Interviewer: A tyrosine sits in a loop just past a strand near the C-terminus of our target, hydroxyisourate hydrolase from an unclassified Acidisoma. We start with a 72-residue minibinder.

The target sequence is: MSADATKGRLSLHVLDTARGRAGDGLAFTLARIDAAGDRVMLGHWMTDEGGRWLLDQTVIPLEAATYEVVFEADAYQRRLGQDSFYDRIAIRFRVTEPSGHYHIPLILSPYGYSTYRGG

The starting binder is: MILNVVVEPRPGPNGTTELVAEIYFRDVDGDVDVATQHGVAPDEDDFDLFELMILVTVRHIRRELRRERRRR

Folding the sequences together gives this model.
Amino acid sequence: MSADATKGRLSLHVLDTARGRAGDGLAFTLARIDAAGDRVMLGHWMTDEGGRWLLDQTVIPLEAATYEVVFEADAYQRRLGQDSFYDRIAIRFRVTEPSGHYHIPLILSPYGYSTYRGG
Amino acid sequence: MILNVVVEPRPGPNGTTELVAEIYFRDVDGDVDVATQHGVAPDEDDFDLFELMILVTVRHIRRELRRERRRR
Repeated sequence: MSADATKGRLSLHVLDTARGRAGDGLAFTLARIDAAGDRVMLGHWMTDEGGRWLLDQTVIPLEAATYEVVFEADAYQRRLGQDSFYDRIAIRFRVTEPSGHYHIPLILSPYGYSTYRGG
Repeated sequence: MILNVVVEPRPGPNGTTELVAEIYFRDVDGDVDVATQHGVAPDEDDFDLFELMILVTVRHIRRELRRERRRR
């Protein structure tokens, strides 16, 4: 945690409901949506063994913008021997206060998913 | 506090029908927020799996709200 209490936070956490465990090794991309509506790709990562990921703001500062995370759900499920109804799962969300805490859970199953903003 | 759950069918990918649930809850500041759940329920037998996942989502929300309250 930064000593800088005004810095925000963007984190992901994936729960694999079919297996009752963290969704570790789930690949995703993150983009910022610019004023023209185009995706500015910021990078790609995988969730860690706890199903988690935290944006490293020393590399990519969190800004007031619309963001889109795209999870590679089919690749994840196929690696674990399961067909997936969703090939990819895209979640768009707004950051209006870059100093705020944005925690985006993905509760994942082969036939469905849910999400909301946590903090 | 979970306030309401609304489930509606919507067009899904490749001509399928998707169920979308909106799960309304009160956050730690007392504001209404919403969680969304998407899934496939092509017939009545599959609707039970979608309903079970709503329970999972609700429990996750309640756990996160408890964690957020402790931070305050």

How do they meet?

Designer: That tyrosine, Y116, touches both the binder's third strand and its helix. The strand pairs with the target's backbone at Y113 and T115, while the helix lies over target I107 and S114. All structures and binding outcomes here are computational estimates, and none has been measured.

Interviewer: Each mutant is compared with the parent sequence, the best binder so far. Binder T57, in the helix, touches target I107 and S114 and hydrogen-bonds to the latter. What does T57E do?

Designer: It is predicted to be deleterious, leaving no reliable bound pose. A longer, charged side chain probably fits poorly where a small hydroxyl served.

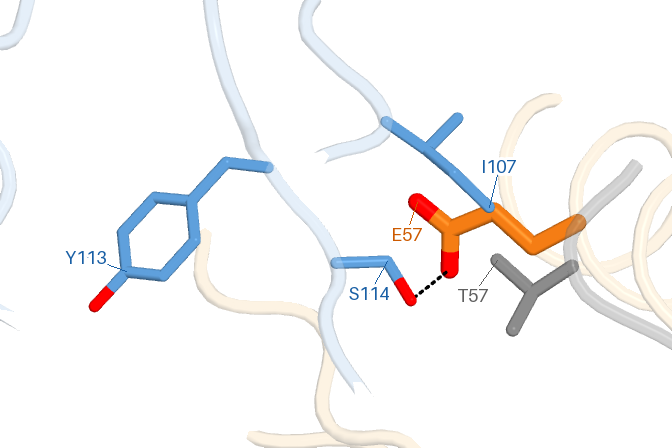
T57E near target I107, Y113 and S114, with the old side chain gray, the new one orange and target residues blue. Each close-up shows one of several predicted models, with close polar atoms joined by dashes; some don't hold up in repeat predictions, and the text doesn't count them.

Interviewer: E8T changes a first-strand residue with no steady target contact.

Designer: The predicted effect is neutral. Threonine makes no steady contact either, though binder R71 loses its hydrogen bond to target G119.

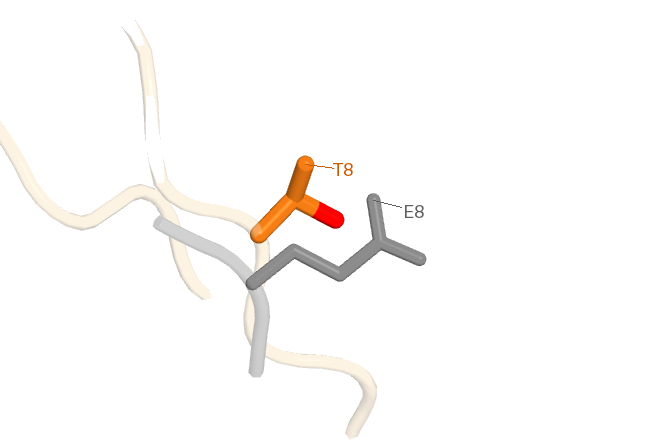
E8T, with no target residue close enough to show.

Interviewer: And V34Y, where the third-strand valine just grazes target Y116?

Designer: That is predicted to be neutral. Tyrosine also only brushes Y116, so the ring seems to add little.

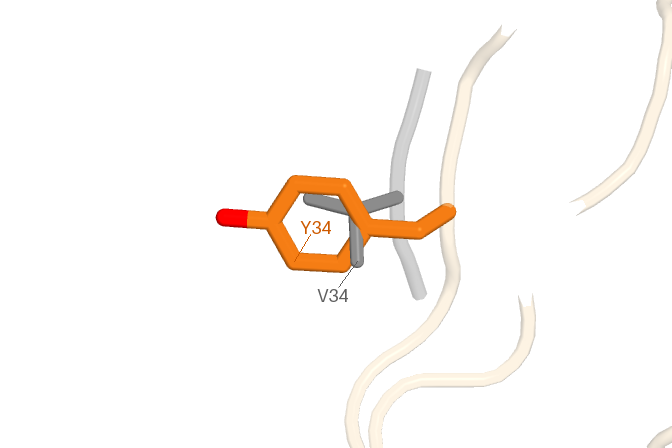
V34Y, with no target residue within drawing range.

Interviewer: Binder E64, on the helix, lightly touches target H103 and Y116. What about E64L?

Designer: The prediction is deleterious, with no dependable pose. Those faint contacts hardly explain it, though the polar surroundings may prefer a carboxylate.

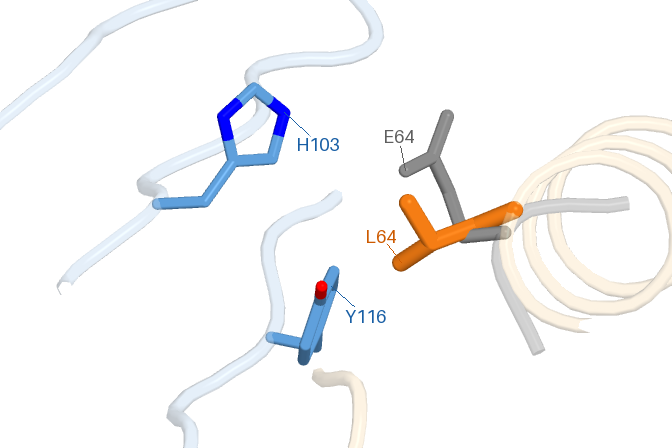
E64L beside target H103 and Y116.

Interviewer: L49Q replaces a helix leucine that has no steady target contact.

Designer: It is predicted to be beneficial and joins the parent sequence. Q49 rests against target Y111, perhaps because an amide suits a partly exposed tyrosine. Meanwhile binder E18 stops packing against target Y86, and binder R67 nears the like-charged target R52.

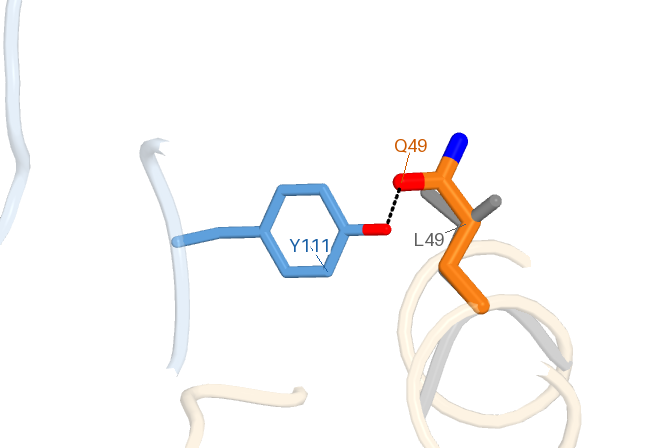
L49Q beside target Y111.

Interviewer: Take T16M with E68L. Second-strand T16 touches target F85, while helix residue E68 touches target G119 and hydrogen-bonds to its backbone.

Designer: Together they are predicted to be neutral. M16 only skims F85, L68 still touches G119, and the bonds from binder positions 68 and 71 disappear, suggesting they contribute little.

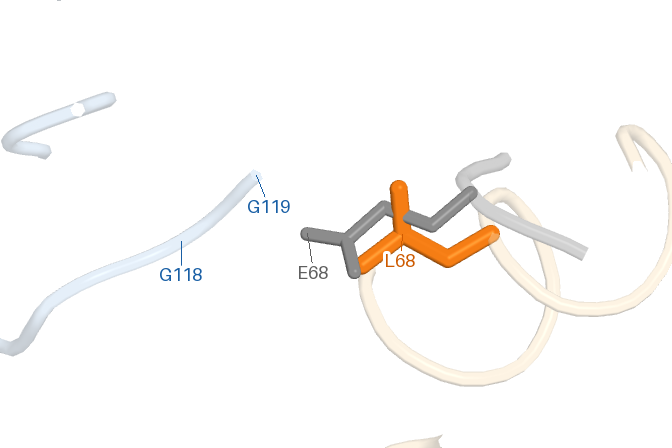
E68L near target G118 and G119.

Interviewer: What if R71M alone replaces the helix arginine bonded to that G119 backbone?

Designer: Again the prediction is neutral. Methionine finds no steady contact, and binder R67 no longer crowds target R52, so a loss and a gain might cancel.

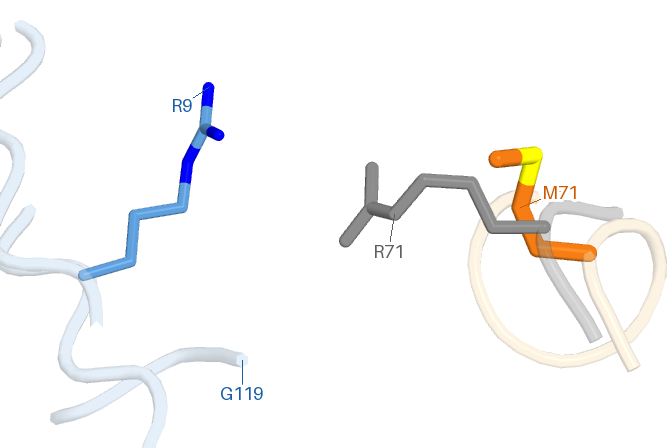
R71M near target R9 and G119.

Interviewer: T57I revisits the threonine that touches target I107 and bonds to S114.

Designer: This mutation is predicted to be strongly deleterious, and no convincing pose emerges. Isoleucine keeps the branching but is larger and lacks the hydroxyl. Considered alongside T57E, it suggests that small size, the hydrogen bond or both matter.

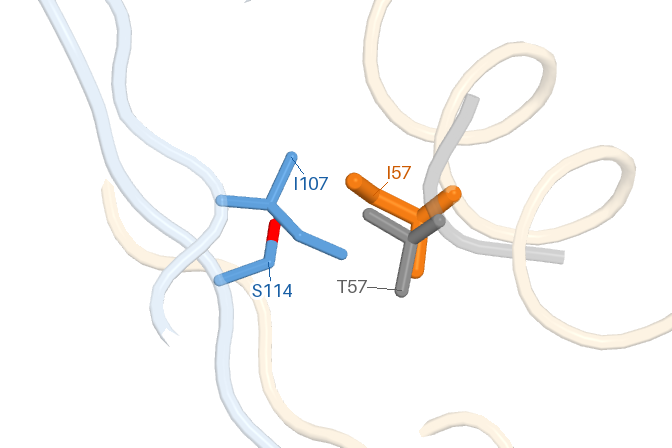
T57I beside target I107 and S114.

Interviewer: Suppose P13Y, at a first-strand proline resting on target F85, accompanies E64L, at the glutamate grazing target H103 and Y116.

Designer: The pair is predicted to be strongly deleterious, without a trustworthy pose. E64L was already unfavorable in the earlier parent sequence, so the tyrosine's share is unclear.

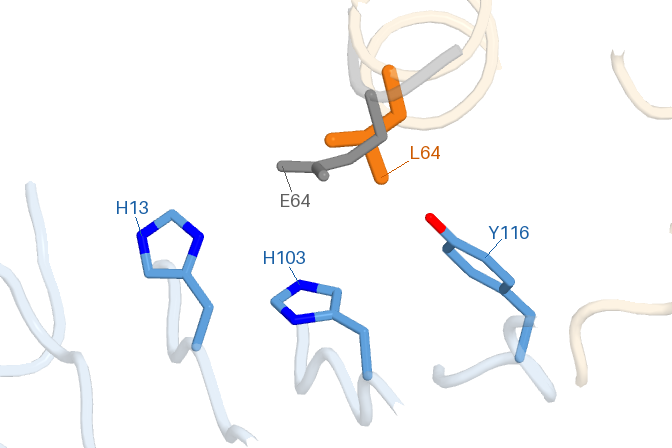
E64L near target H13, H103 and Y116.

Interviewer: Binder Q37 lies in the pairing strand, against target S114. How does Q37F fare?

Designer: It is predicted to be deleterious, and the pose becomes uncertain. A rigid ring may be hard to accommodate beside the paired backbones.

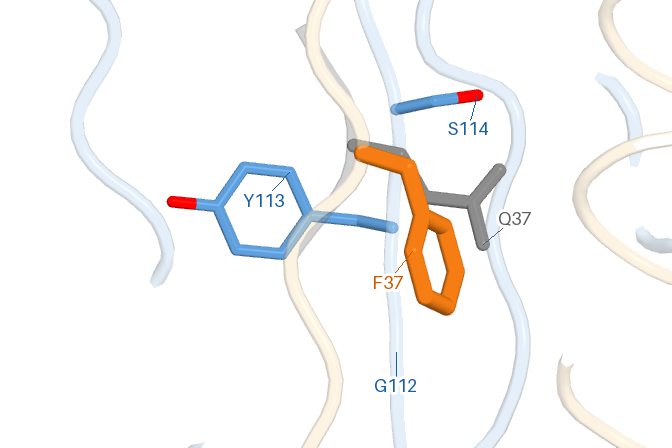
Q37F near target G112, Y113 and S114.

Interviewer: V34W returns to the valine that brushes target Y116.

Designer: Here the prediction is strongly deleterious, with no reliable pose. Since tyrosine is tolerated, tryptophan's wider double ring may exceed the available room, though the contacts don't establish that.

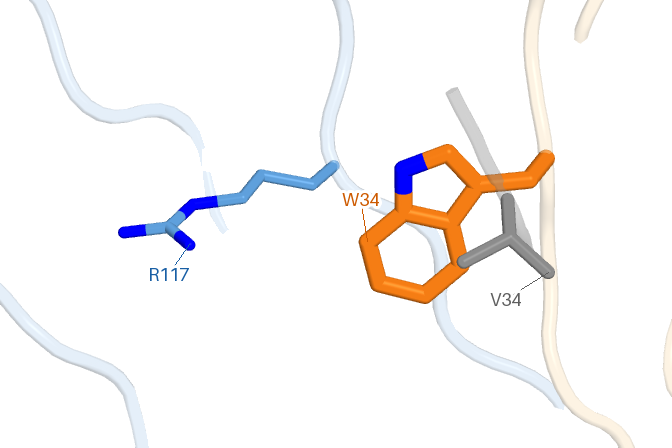
V34W near target R117.

Interviewer: Binder H38 lies against target Y113, and their backbones hydrogen-bond. What happens with H38M?

Designer: The mutant is predicted to be strongly deleterious and lacks a credible pose. Methionine could make the same backbone bond, so the likely loss is the flat ring's packing against tyrosine.

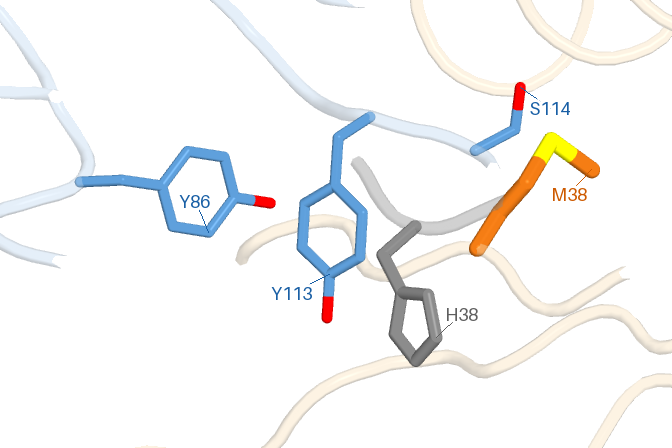
H38M near target Y86, Y113 and S114.

Interviewer: And A35Q, at the strand alanine touching target Y116?

Designer: That is predicted to be strongly deleterious, leaving the pose unresolved. A methyl group may be about all that fits there.

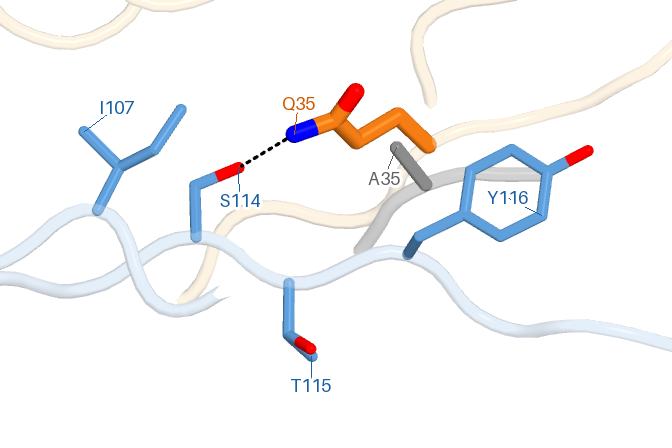
A35Q near target I107, S114, T115 and Y116.

Interviewer: T16Y puts a ring where threonine meets target F85.

Designer: Its predicted effect is neutral. Tyrosine still touches F85, so this peripheral position appears permissive.

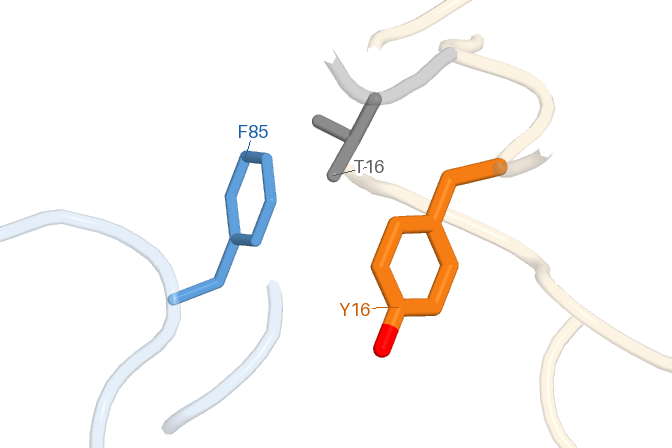
T16Y beside target F85, with the old binder overlaid on the new pose.

Interviewer: What about R71Q, at the arginine bonded to target G119?

Designer: It is predicted to be neutral. Glutamine holds no steady contact, which, as with methionine, suggests the bond is dispensable.

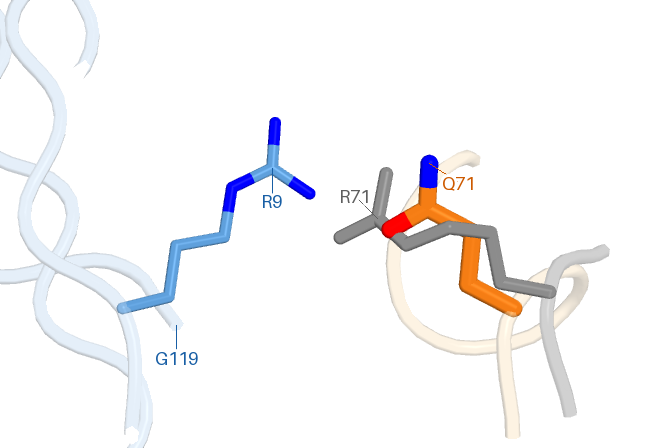
R71Q near target R9 and G119.

Interviewer: I61H changes a helix isoleucine lying against target Y116.

Designer: This one is predicted to be beneficial and is carried forward. H61 keeps the packing and adds a hydrogen bond involving the backbone at the Y116 contact. Binder H60 and E64 now bond to target H13, and H60 reaches target L15. That polar network plausibly outweighs the packing lost by binder F25, T57 and H60 on target Y116, I107 and P105, respectively.

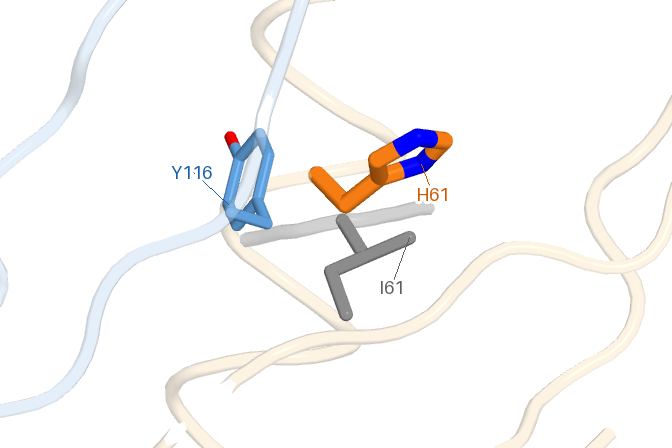
I61H beside target Y116.

Interviewer: D46Q comes with M53L, both in the helix. D46 has no steady contact, while M53 touches target I107, L108, G112 and Y113.

Designer: The combination is predicted to be strongly beneficial, and both enter the parent sequence. Q46 and binder V40 now pack against target Y111, while L53 keeps all of methionine's partners except L108. Binder H60 regains target P105, and binder R72 bonds to target G119. Better coverage of Y111 or a snugger leucine could be responsible, but neither mutation is tested alone.

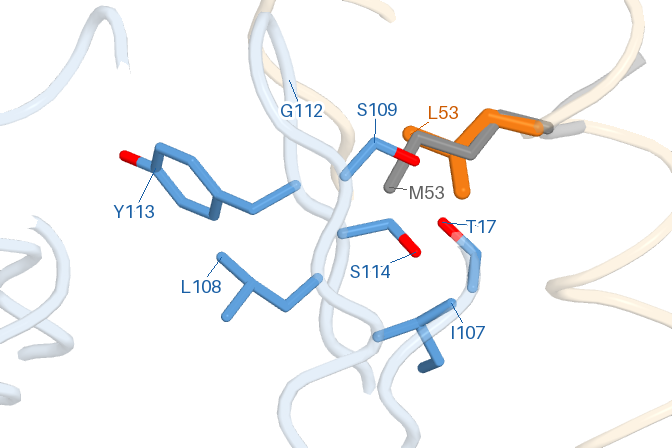
M53L near target T17, I107, L108, S109, G112, Y113 and S114.

Interviewer: H61V replaces the histidine that packs against and bonds to target Y116.

Designer: The change is predicted to be deleterious. Valine keeps the packing but not the bond, and binder H60 loses its bonds to target H13 and Y116. Target I107 trades binder L53 for T57. As the isoleucine comparison also suggests, greasy contact alone seems to offer less than histidine does.

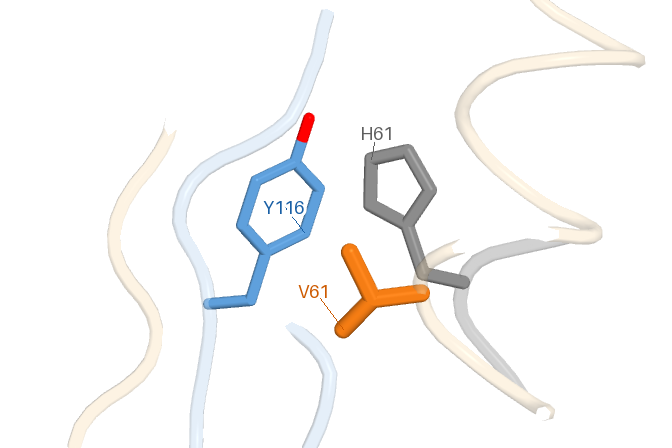
H61V beside target Y116.

Interviewer: Consider Q37V with E64D. Q37 touches target S114, while E64 now touches target H13, bonds to H103 and forms a salt bridge with R52.

Designer: Together they are predicted to be strongly deleterious. V37 still touches S114, but D64 trades those partners for packing and a hydrogen bond with target Y116. Binder H60 loses its bond to target H13 and its contact with P105, and binder V40 no longer packs on target Y111, despite a few gains elsewhere. Aspartate may be too short to reach R52, although valine could share the blame.

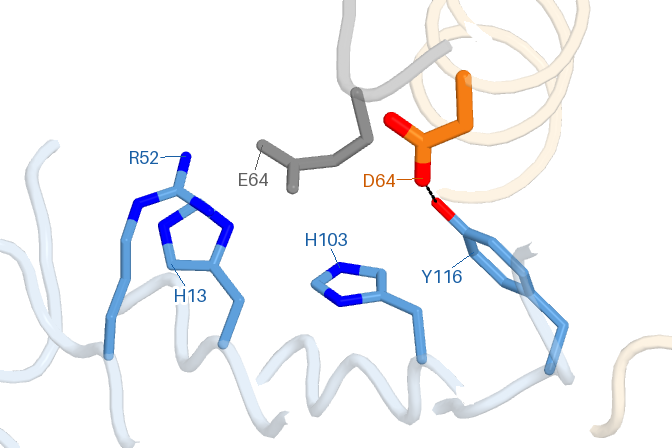
E64D near target H13, R52, H103 and Y116.

Interviewer: Which design comes out best overall?

Designer: The one carrying D46Q, L49Q, M53L and I61H. It has a confidently modelled interface and is predicted to bind far better than the starting design.

Its sequence is: MILNVVVEPRPGPNGTTELVAEIYFRDVDGDVDVATQHGVAPDEDQFDQFELLILVTVRHHRRELRRERRRR

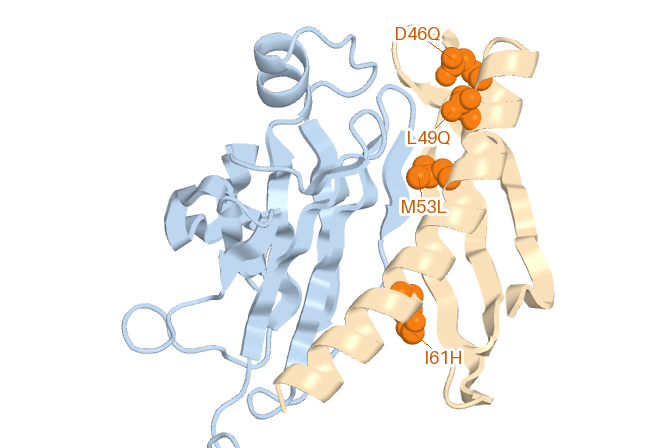
The final complex, with the target pale blue, the binder pale orange and side chains that differ from the start as orange spheres.

Interviewer: So what does this target want from a binder?

Designer: The predictions favor a strand paired with the target's backbone from Y111 to T115, carrying small A35 against target Y116, flexible Q37 against S114 and the H38 ring against Y113. On the helix, they favor small, polar T57 at target S114, histidines at 60 and 61 around target Y116, and an E64 long enough to reach target R52 and H103. They also favor Q46 on target Y111 together with hydrophobic L53 over I107, plus glutamine at 49, although its own Y111 contact does not persist in the final model.

Binder positions 8, 16, 68 and 71 tolerate the changes tried. The predictions argue against larger residues at 35 and 57, phenylalanine at 37, tryptophan at 34, and aliphatic replacements for H38, H61 or E64.